Nanobody mutants against the FBA_2 domain-containing protein of Caenorhabditis tropicalis

Target, an FBA_2 domain-containing protein (possibly one domain of it): MEKVTIYASTLDRHEIDYDFIKNFKVLVIEGVTELTIPIIQNLQNQIVHFQLYLNDFLQNPDFIVLIKNWVAKSKPIGSCFTFLCFEDESGLITILNRVRDQIEGAVAGDKCVNIPMSNSTVLKVSYEECTEIKSLIKMTVVPL
Binder, the starting nanobody of 112 residues: EVQLVESGGGLVQAGGSLRLSCVASGIDFELALLAWYRQPPGNERDWVATILGDRVRYADSVKGRFTVSRDNAKNTLYLQMNSLEPEDTATYYCWDDYSEIWGQGTLVTVSS

Here is the predicted structure of the unmutated complex.
């Protein structure tokens, strides 16, 4: 099982070699660019760490589209996307409240929202504050 | 090579103002997450403010008195400090999140 790290910039985002990167279990994307739903939805890796600040995406209806896509496709246990976010806790709570309010069946928990996917799996959308400037939003498929 | 160079520090009376500058090279300045920190004499570095694009966050102790701005044409980050207090006495540093590089610092002394 291999991990690959790629650098994304506004000039090179259309040059992502999806056939190459899909062969890795873990994809790390670094950079200073904005990513949009067409790019993010094309990523087939089990684990993707977005090591760039995706505030606009996370606060956009496209984040809800991504979550609905994962539920509709019944993403397997161990699927995990993480996103860096430049927000304080109130901003993180606002993001999660939109998920709770816009996803049918979503249930609030401690710093998370749980979305049933099947009788035995849940999509957990959670946050954590890493530093005073750096926070994390995580989407993880876990067993009930 | 990432380099951050602070300037504009000095001695100022309480209630006064200063503007600090941080000139950056070797980074994608317009898109970078950049921060100001300060280290009071004999103390640890404390977070002051952070800028990412149009988003700015401030420590509670400086809100309303300090303003962060940037000039992308000059690759320069600014800290405008108003209503200075003796507790603002510190060495002020700029910091780049991606490279984790610090500047050398610029000393601000606020006299009572």
């Amino acid at each position: 099982m291999e991990k690959v790290t790629i650098y994304a910039s506004t000039l090179d985002r259309h040059e992502i070699d999806y056939d190459f990167i899909k062969n890795f279990k873990v994809l790390v994307i670094e950079g200073v660019t904005e990513l949009t739903i067409p790019i993010i939805q094309n990523l087939q890796n089990q684990i993707v760490h977005f090591q760039l600040y995706l505030n606009d995406f996370l606060q956009n209806p496209d984040f809800i589209v991504l979550i609905k896509n994962w539920v509709a496709k019944s993403k397997p246990i161990g699927s995990c996307f993480t996103f860096l976010c430049f927000e304080d806790e109130s901003g993180l709570i606002t993001i999660l409240n939109r998920v709770r309010d816009q996803i049918e069946g979503a249930v609030a928990g401690d710093k998370c929202v749980n979305i049933p996917m099947s009788n035995s799996t849940v999509l957990k959308v959670s946050y954590e504050e890493c530093t005073e400037i750096k926070s994390l939003i995580k989407m993880t498929v876990v067993p009930l | 090579e990432v380099q951050l160079v602070e300037s504009g520090g000095g001695l100022v009376q309480a209630g006064g103002s200063l503007r600090l500058s941080c000139v950056a090279s070797g980074i994608d300045f317009e898109l970078a997450l950049l921060a100001w920190y300060r280290q009071p004499p004999g103390n640890e570095r404390d977070w002051v403010a952070t800028i990412l694009g149009d988003r700015v966050r401030y420590a509670d102790s400086v809100k309303g008195r300090f303003t962060v701005s940037r000039d992308n044409a000059k690759n320069t980050l600014y800290l405008q400090m108003n209503s200075l207090e003796p507790e603002d006495t510190a060495t002020y540093y700029c910091w780049d999140d991606y490279s984790e590089i610090w500047g050398q610092g610029t000393l601000v002394t606020v006299s009572s």

Structures and binding outcomes on this page are all model predictions, so experiments may show something different. Binder residues are numbered sequentially along the chain shown, not by an antibody scheme.

The modelled site on the target combines greasy and acidic patches. V32 lies on a strand, Y53 and F86 on loops, and N55, D56 and Q59 on a helix; E132 and I133 form another loop. The starting nanobody covers it with all three of its variable loops (CDR1, CDR2 and CDR3) plus framework W47. L33 and L52 rest on the target's Y53 and F86, D28 and L31 touch V32, and W95 touches I133. R55 pairs with D56, R57 hydrogen-bonds to the backbone of E132, and D97 pairs with K134.

Each mutant below is built on the running best and compared with it.

1. Probably, D28E with G53K leaves the binder binding the target more tightly. Both mutations carry forward. In CDR1, E28 keeps the contact that D28 had with the target's V32. In CDR2, G53 had no steady partner, while K53 forms a salt bridge with the target's E34. That new pairing of opposite charges may help, though the two mutations are not separated.

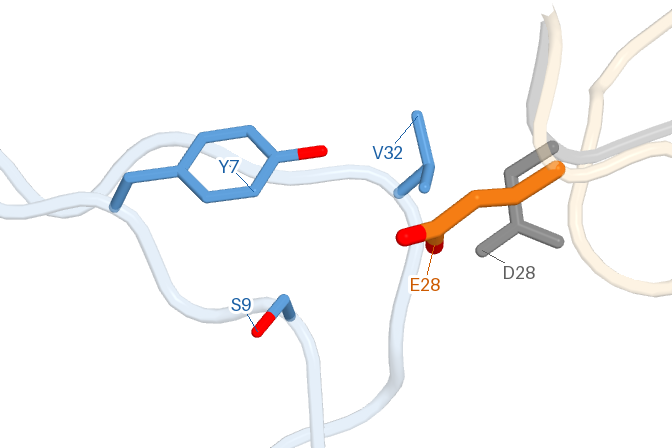
D28E in CDR1, with the old side chain gray, the new one orange and the target's Y7, S9 and V32 blue. Dashes in these pictures mark polar contacts in a single prediction; a bond that most other predictions lack is treated as absent in the text.

2. Predicted affinity for the E28R, R57A variant goes down, so the running best stays. In CDR1, E28 rested on the target's V32; R28 makes only faint contact with S9, V32 and T33. In CDR2, R57 touched F86 and D88 and hydrogen-bonded to the backbone of E132, whereas A57 keeps only F86. Alanine has no polar group to replace that hydrogen bond, a likely part of the cost.

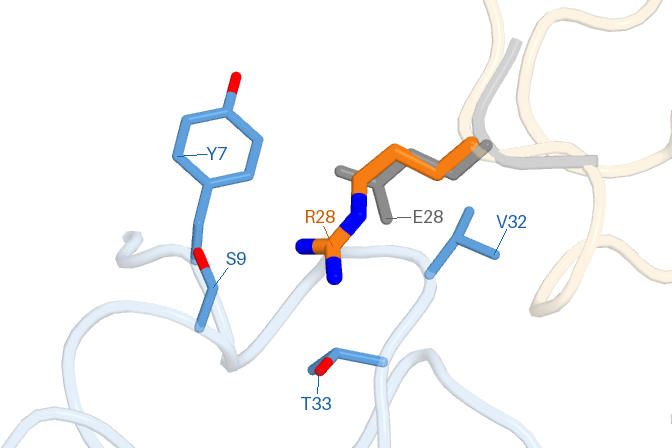
E28R in CDR1, beside the target's Y7, S9, V32 and T33.

3. In our computational screen, L31A with R55Q is predicted to weaken binding, and neither mutation is kept. A31 still reaches the target's V32 from CDR1 but loses T33. In CDR2, R55 had a salt bridge with D56, a hydrogen bond to Q59 and contacts with N55 and F86; Q55 keeps only F86. Neutral glutamine cannot pair with the acidic D56, which probably matters, but the smaller side chain at 31 may contribute too.

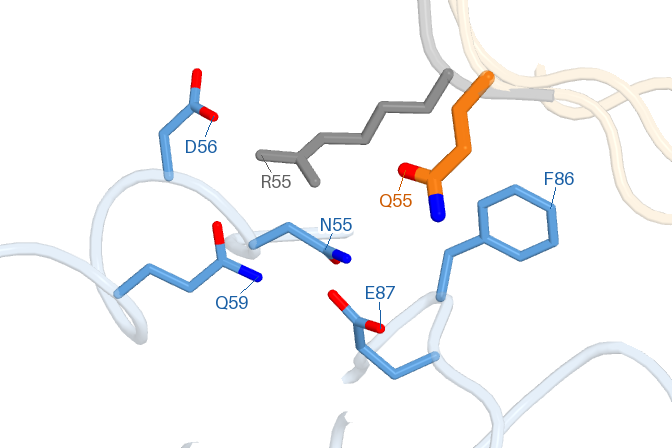
R55Q in CDR2, beside the target's N55, D56, Q59, F86 and E87.

4. For T50I with K53Y, predicted binding to the target is lower, and the running best is unchanged. Both positions are in CDR2. I50 touches the target's F86 and I133 just as T50 did. Y53 swaps the lysine's salt bridge with E34 for a hydrogen bond. Losing a positive charge beside an acidic residue is a plausible reason, even though W47 gains a hydrogen bond to E132.

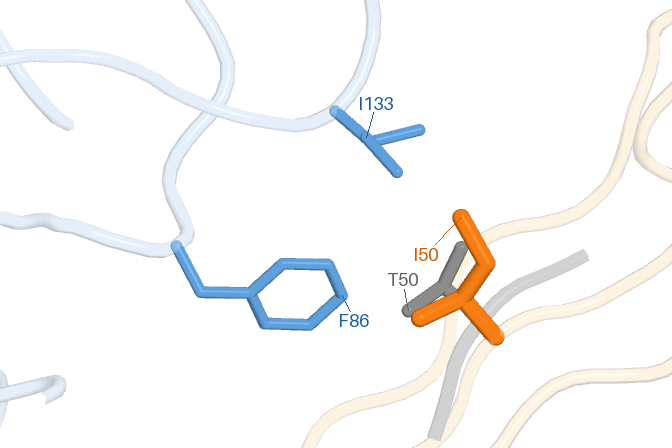
T50I in CDR2, beside the target's F86 and I133.

5. Scored K53D with R57K. Verdict: predicted loss, with nothing carried forward. D53 gives up the lysine's salt bridge with the target's E34 and sits close to D56, another negative charge. K57 keeps the hydrogen bond to the backbone of E132 and the contact with F86, but no longer touches D88. Repulsion between like charges at 53 is the likeliest inference, though R57K is not tested alone.

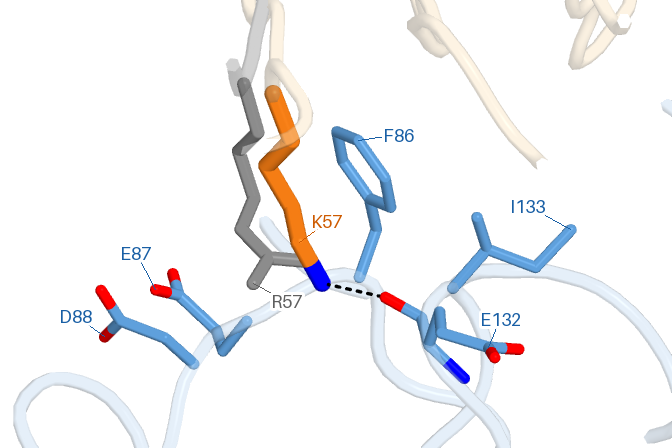
R57K in CDR2, beside the target's F86, E87, D88, E132 and I133.

6. Curator note: with L33G and R57G in place, the binder plausibly binds the target worse, and the running best stands. L33, in CDR1, covered the target's Y53 and F86; G33 reaches nothing steadily. In CDR2, G57 loses the hydrogen bond to E132 and only grazes F86. W95 also lets go of I133. Glycine has no side chain to fill either place, so a loss of contact fits the result.

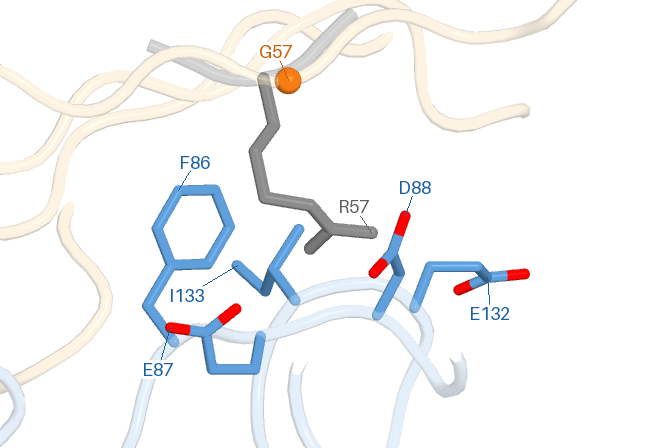
R57G in CDR2, beside the target's F86, E87, D88, E132 and I133.

7. Probably, L31Y with L33I leaves the binder binding the target less tightly, so both mutations are dropped. Both sit in CDR1. Y31 holds on to the target's V32 and reaches E34 instead of T33. I33 keeps Y53 but loses F86, and Y98 in CDR3 loses V32. The thinner greasy contact may explain the drop, but the pair leaves the share of each mutation open.

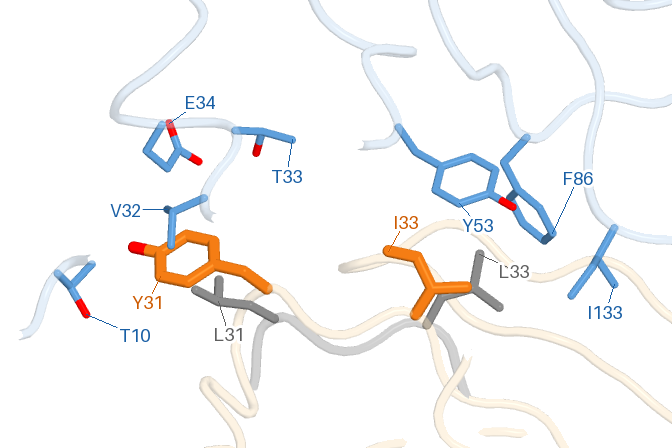
L31Y and L33I in CDR1, beside the target's T10, V32, T33, E34, Y53, F86 and I133.

8. Predicted affinity for the L52I, R55V variant goes down sharply, and the running best is kept. In CDR2, L52 lay on the target's Y53 and F86, while R55 held D56 and Q59. The model no longer places this mutant reliably, so its new contacts cannot be read. Valine's lack of charge opposite D56 is one plausible cause; the part played by L52I is unknown.

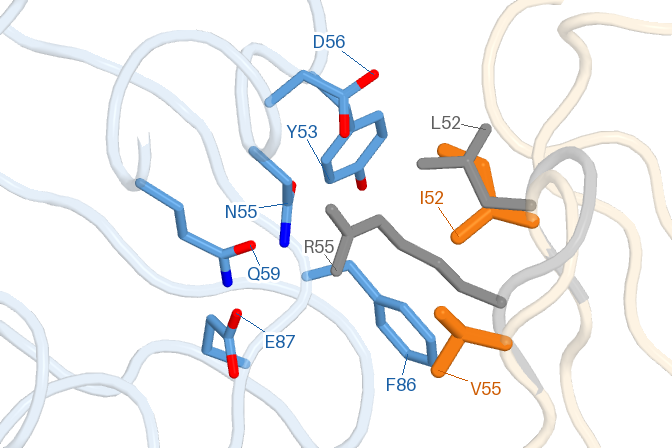
L52I and R55V in CDR2, beside the target's Y53, N55, D56, Q59, F86 and E87.

9. In our computational screen, L31S with R55F is predicted to weaken binding greatly, and neither is carried forward. L31 had greasy contact with the target's V32 and also touched T33; R55 had its salt bridge with D56. The predicted complex is again too uncertain to show what replaces them. Phenylalanine is large but uncharged, so it cannot restore the pairing with D56, and serine is more polar than leucine.

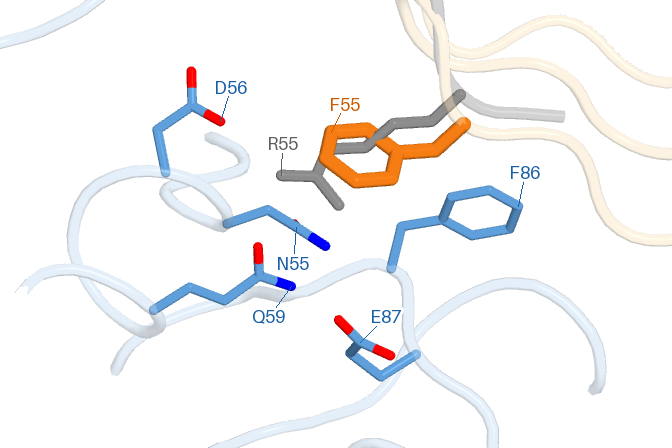
R55F in CDR2, beside the target's N55, D56, Q59, F86 and E87.

10. For L33F with R55N, predicted binding to the target is much lower, leaving the running best in place. L33 in CDR1 met the target's Y53 and F86, and R55 in CDR2 met D56, Q59, N55 and F86. No trustworthy placement emerges for the mutant. Asparagine is polar but neutral, so the charge pairing with D56 is lost; whether the bulkier ring at 33 also hurts is unresolved.

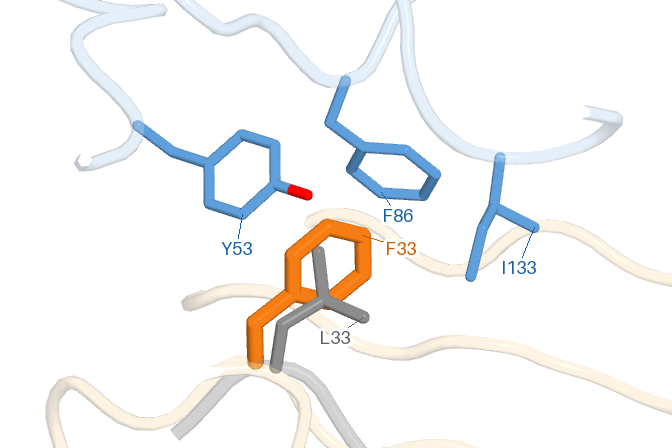
L33F in CDR1, beside the target's Y53, F86 and I133.

11. Scored T50Y with V56I. Verdict: large predicted gain, and both mutations join the running best. In CDR2, Y50 touches the same target residues as T50 did, F86 and I133, but offers them a broad aromatic face. I56 only grazes F86, where V56 had no steady contact. Elsewhere E28 gains a hydrogen bond to T10 and W47 one to E132, while L31 leaves V32 and W95 leaves I133. The larger greasy surface at 50 is a reasonable explanation, not an isolated one.

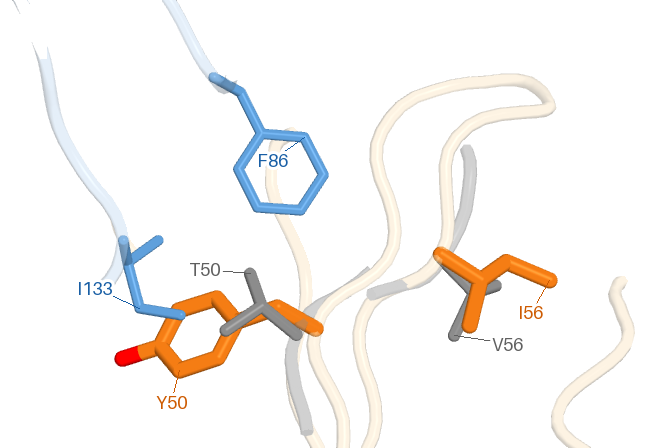
T50Y and V56I in CDR2, beside the target's F86 and I133.

12. Curator note: with L31N and Y98S in place, the binder plausibly binds the target much worse, so neither is retained. N31 touches the target's V32 in place of T33 and E34. In CDR3, Y98 rested on Y7, G31 and V32; S98 just brushes V32. E28 also loses its contacts with T10 and L11. Serine is too small to replace the tyrosine's aromatic surface, which probably contributes.

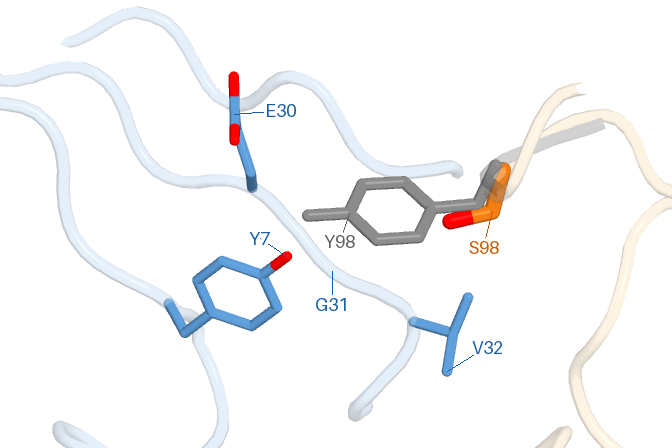
Y98S in CDR3, beside the target's Y7, E30, G31 and V32.

13. Probably, I27F with L52S leaves the binder binding the target far less tightly, and the running best remains. I27, in CDR1, barely reached the target's L11, but L52 in CDR2 covered Y53, N55 and F86. The mutant's placement is too doubtful for its contacts to be read. Small, polar serine is a poor match for the aromatic pair Y53 and F86, a likely but unisolated cause.

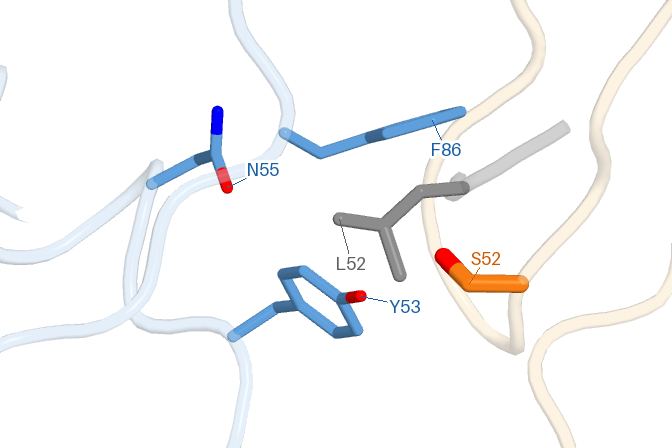
L52S in CDR2, beside the target's Y53, N55 and F86.

14. Predicted affinity for the A32F, D97F variant goes down by a large margin; both mutations are discarded. A32 in CDR1 only skimmed the target's V32. D97 in CDR3 had a hydrogen bond to Y53 and a salt bridge with K134. The model gives no dependable arrangement for the mutant. Phenylalanine can make neither polar contact at 97, but the added bulk at 32 could be just as important.

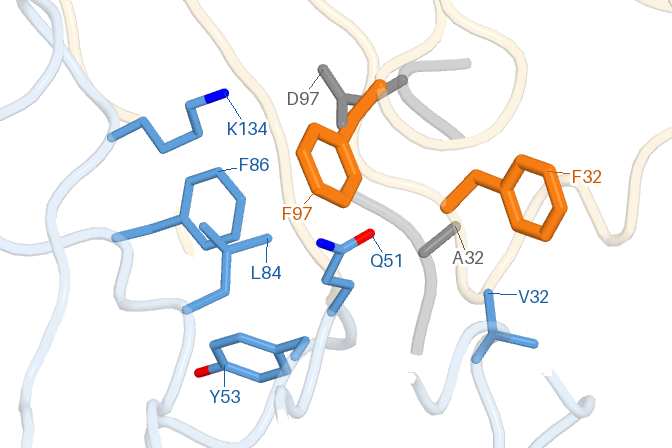
A32F in CDR1 and D97F in CDR3, beside the target's V32, Q51, Y53, L84, F86 and K134.

15. In our computational screen, L31F with R57Y is predicted to weaken binding severely, and the running best holds. F31 moves from the target's T33 and E34 to T10 and V32. Y57 actually touches more than R57 did, adding E87, D88 and I133 and a hydrogen bond to E87, but it loses the one to the backbone of E132. Contact number therefore does not explain the result; removing a positive charge from acidic surroundings may.

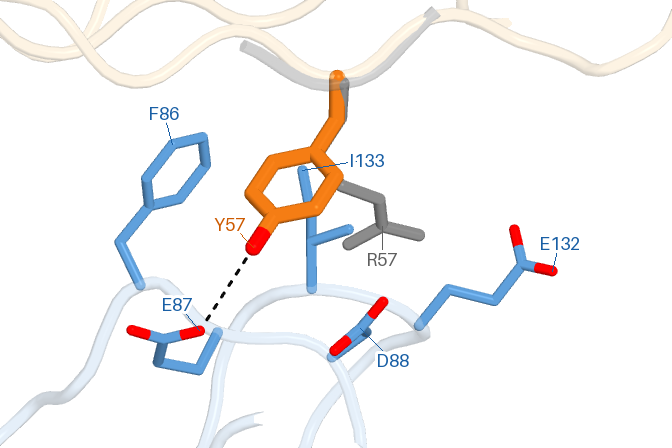
R57Y in CDR2, beside the target's F86, E87, D88, E132 and I133.

16. For E28P with A32S, predicted binding to the target is lower, and neither mutation is adopted. Both are in CDR1. E28 had hydrogen bonds to the target's S9, T10 and L11; P28 keeps only a contact with V32. S32 loses the faint touch that A32 had on V32. Proline's side chain cannot hydrogen-bond, which plausibly accounts for some of the loss.

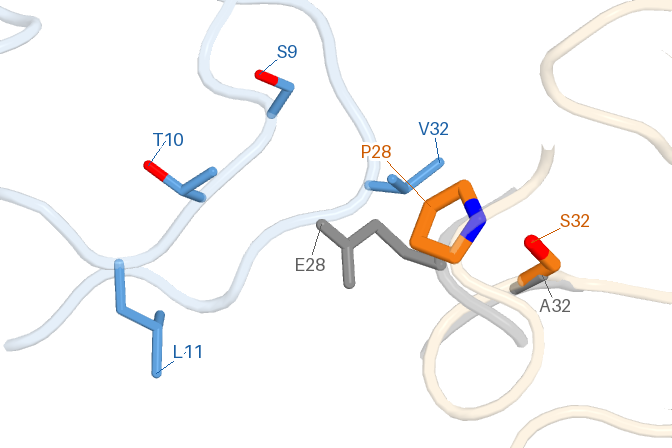
E28P and A32S in CDR1, beside the target's S9, T10, L11 and V32.

17. Scored D97Q with E100K. Verdict: predicted gain, with both mutations carried forward. Both are in CDR3. Q97 still rests on the target's Y53 but gives up the hydrogen bond to it and the salt bridge with K134. Position 100 has no steady contact before or after. L33 gains I133, and Y50 and R57 gain E132. The direct contacts at 97 and 100 do not explain the gain; less negative charge on the binder, facing a largely acidic site, is a tentative guess.

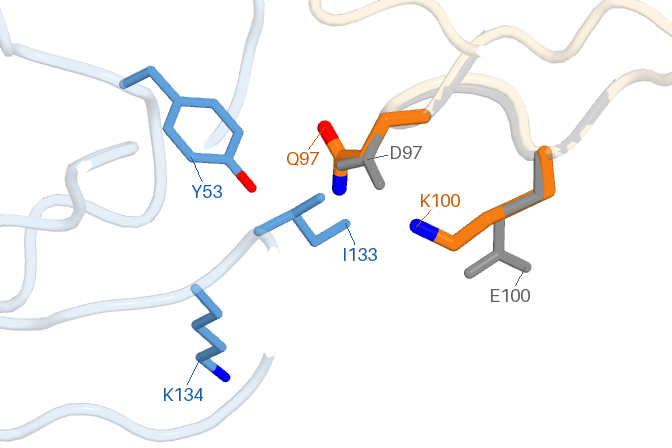
D97Q and E100K in CDR3, beside the target's Y53, I133 and K134.

The overall best is this last mutant, carrying D28E, T50Y, G53K, V56I, D97Q and E100K. It is predicted to bind far better than the starting nanobody.

Final binder: EVQLVESGGGLVQAGGSLRLSCVASGIEFELALLAWYRQPPGNERDWVAYILKDRIRYADSVKGRFTVSRDNAKNTLYLQMNSLEPEDTATYYCWDQYSKIWGQGTLVTVSS

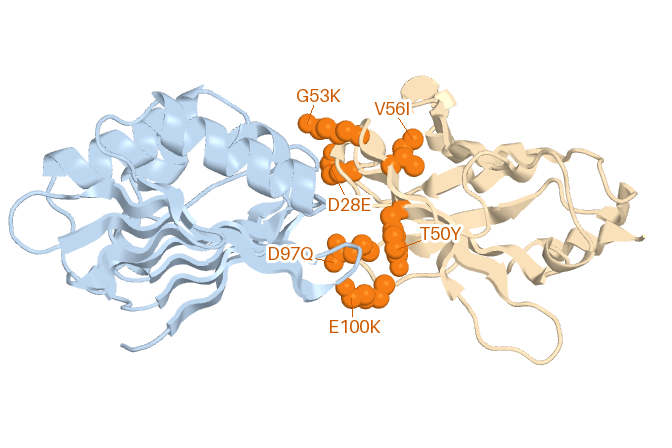
The whole final complex, with the target pale blue, the binder pale orange and the side chains that differ from the start shown as orange spheres.

What this target wants from a binder

The predictions favor a greasy center ringed by positive charge. Binder positions 33 and 52 face the target's Y53 and F86, and leucine is the best choice tried at both. Position 50 favors a large aromatic: tyrosine came with a large gain over threonine, while isoleucine arrived in a losing pair. Leucine at 31 and tyrosine at 98 also look worth keeping, though every replacement there was tested alongside another mutation.

Around that center, arginine at 55 is the most consistent requirement. Glutamine, valine, phenylalanine and asparagine all appear in weaker mutants, and none can pair with the target's D56. Arginine at 57 also outlasts every substitute, including lysine, although lysine was tried only beside K53D. Lysine suits 53, near E34 and D56, better than tyrosine or aspartate in the pairs tried. At 28, glutamate is favored over arginine and proline.

What to avoid is negative charge near D56, loss of the arginines, and small or polar side chains over Y53 and F86. Position 97 calls for more caution: glutamine came with a gain and phenylalanine with a large loss, both in pairs, so a salt bridge with K134 does not seem essential.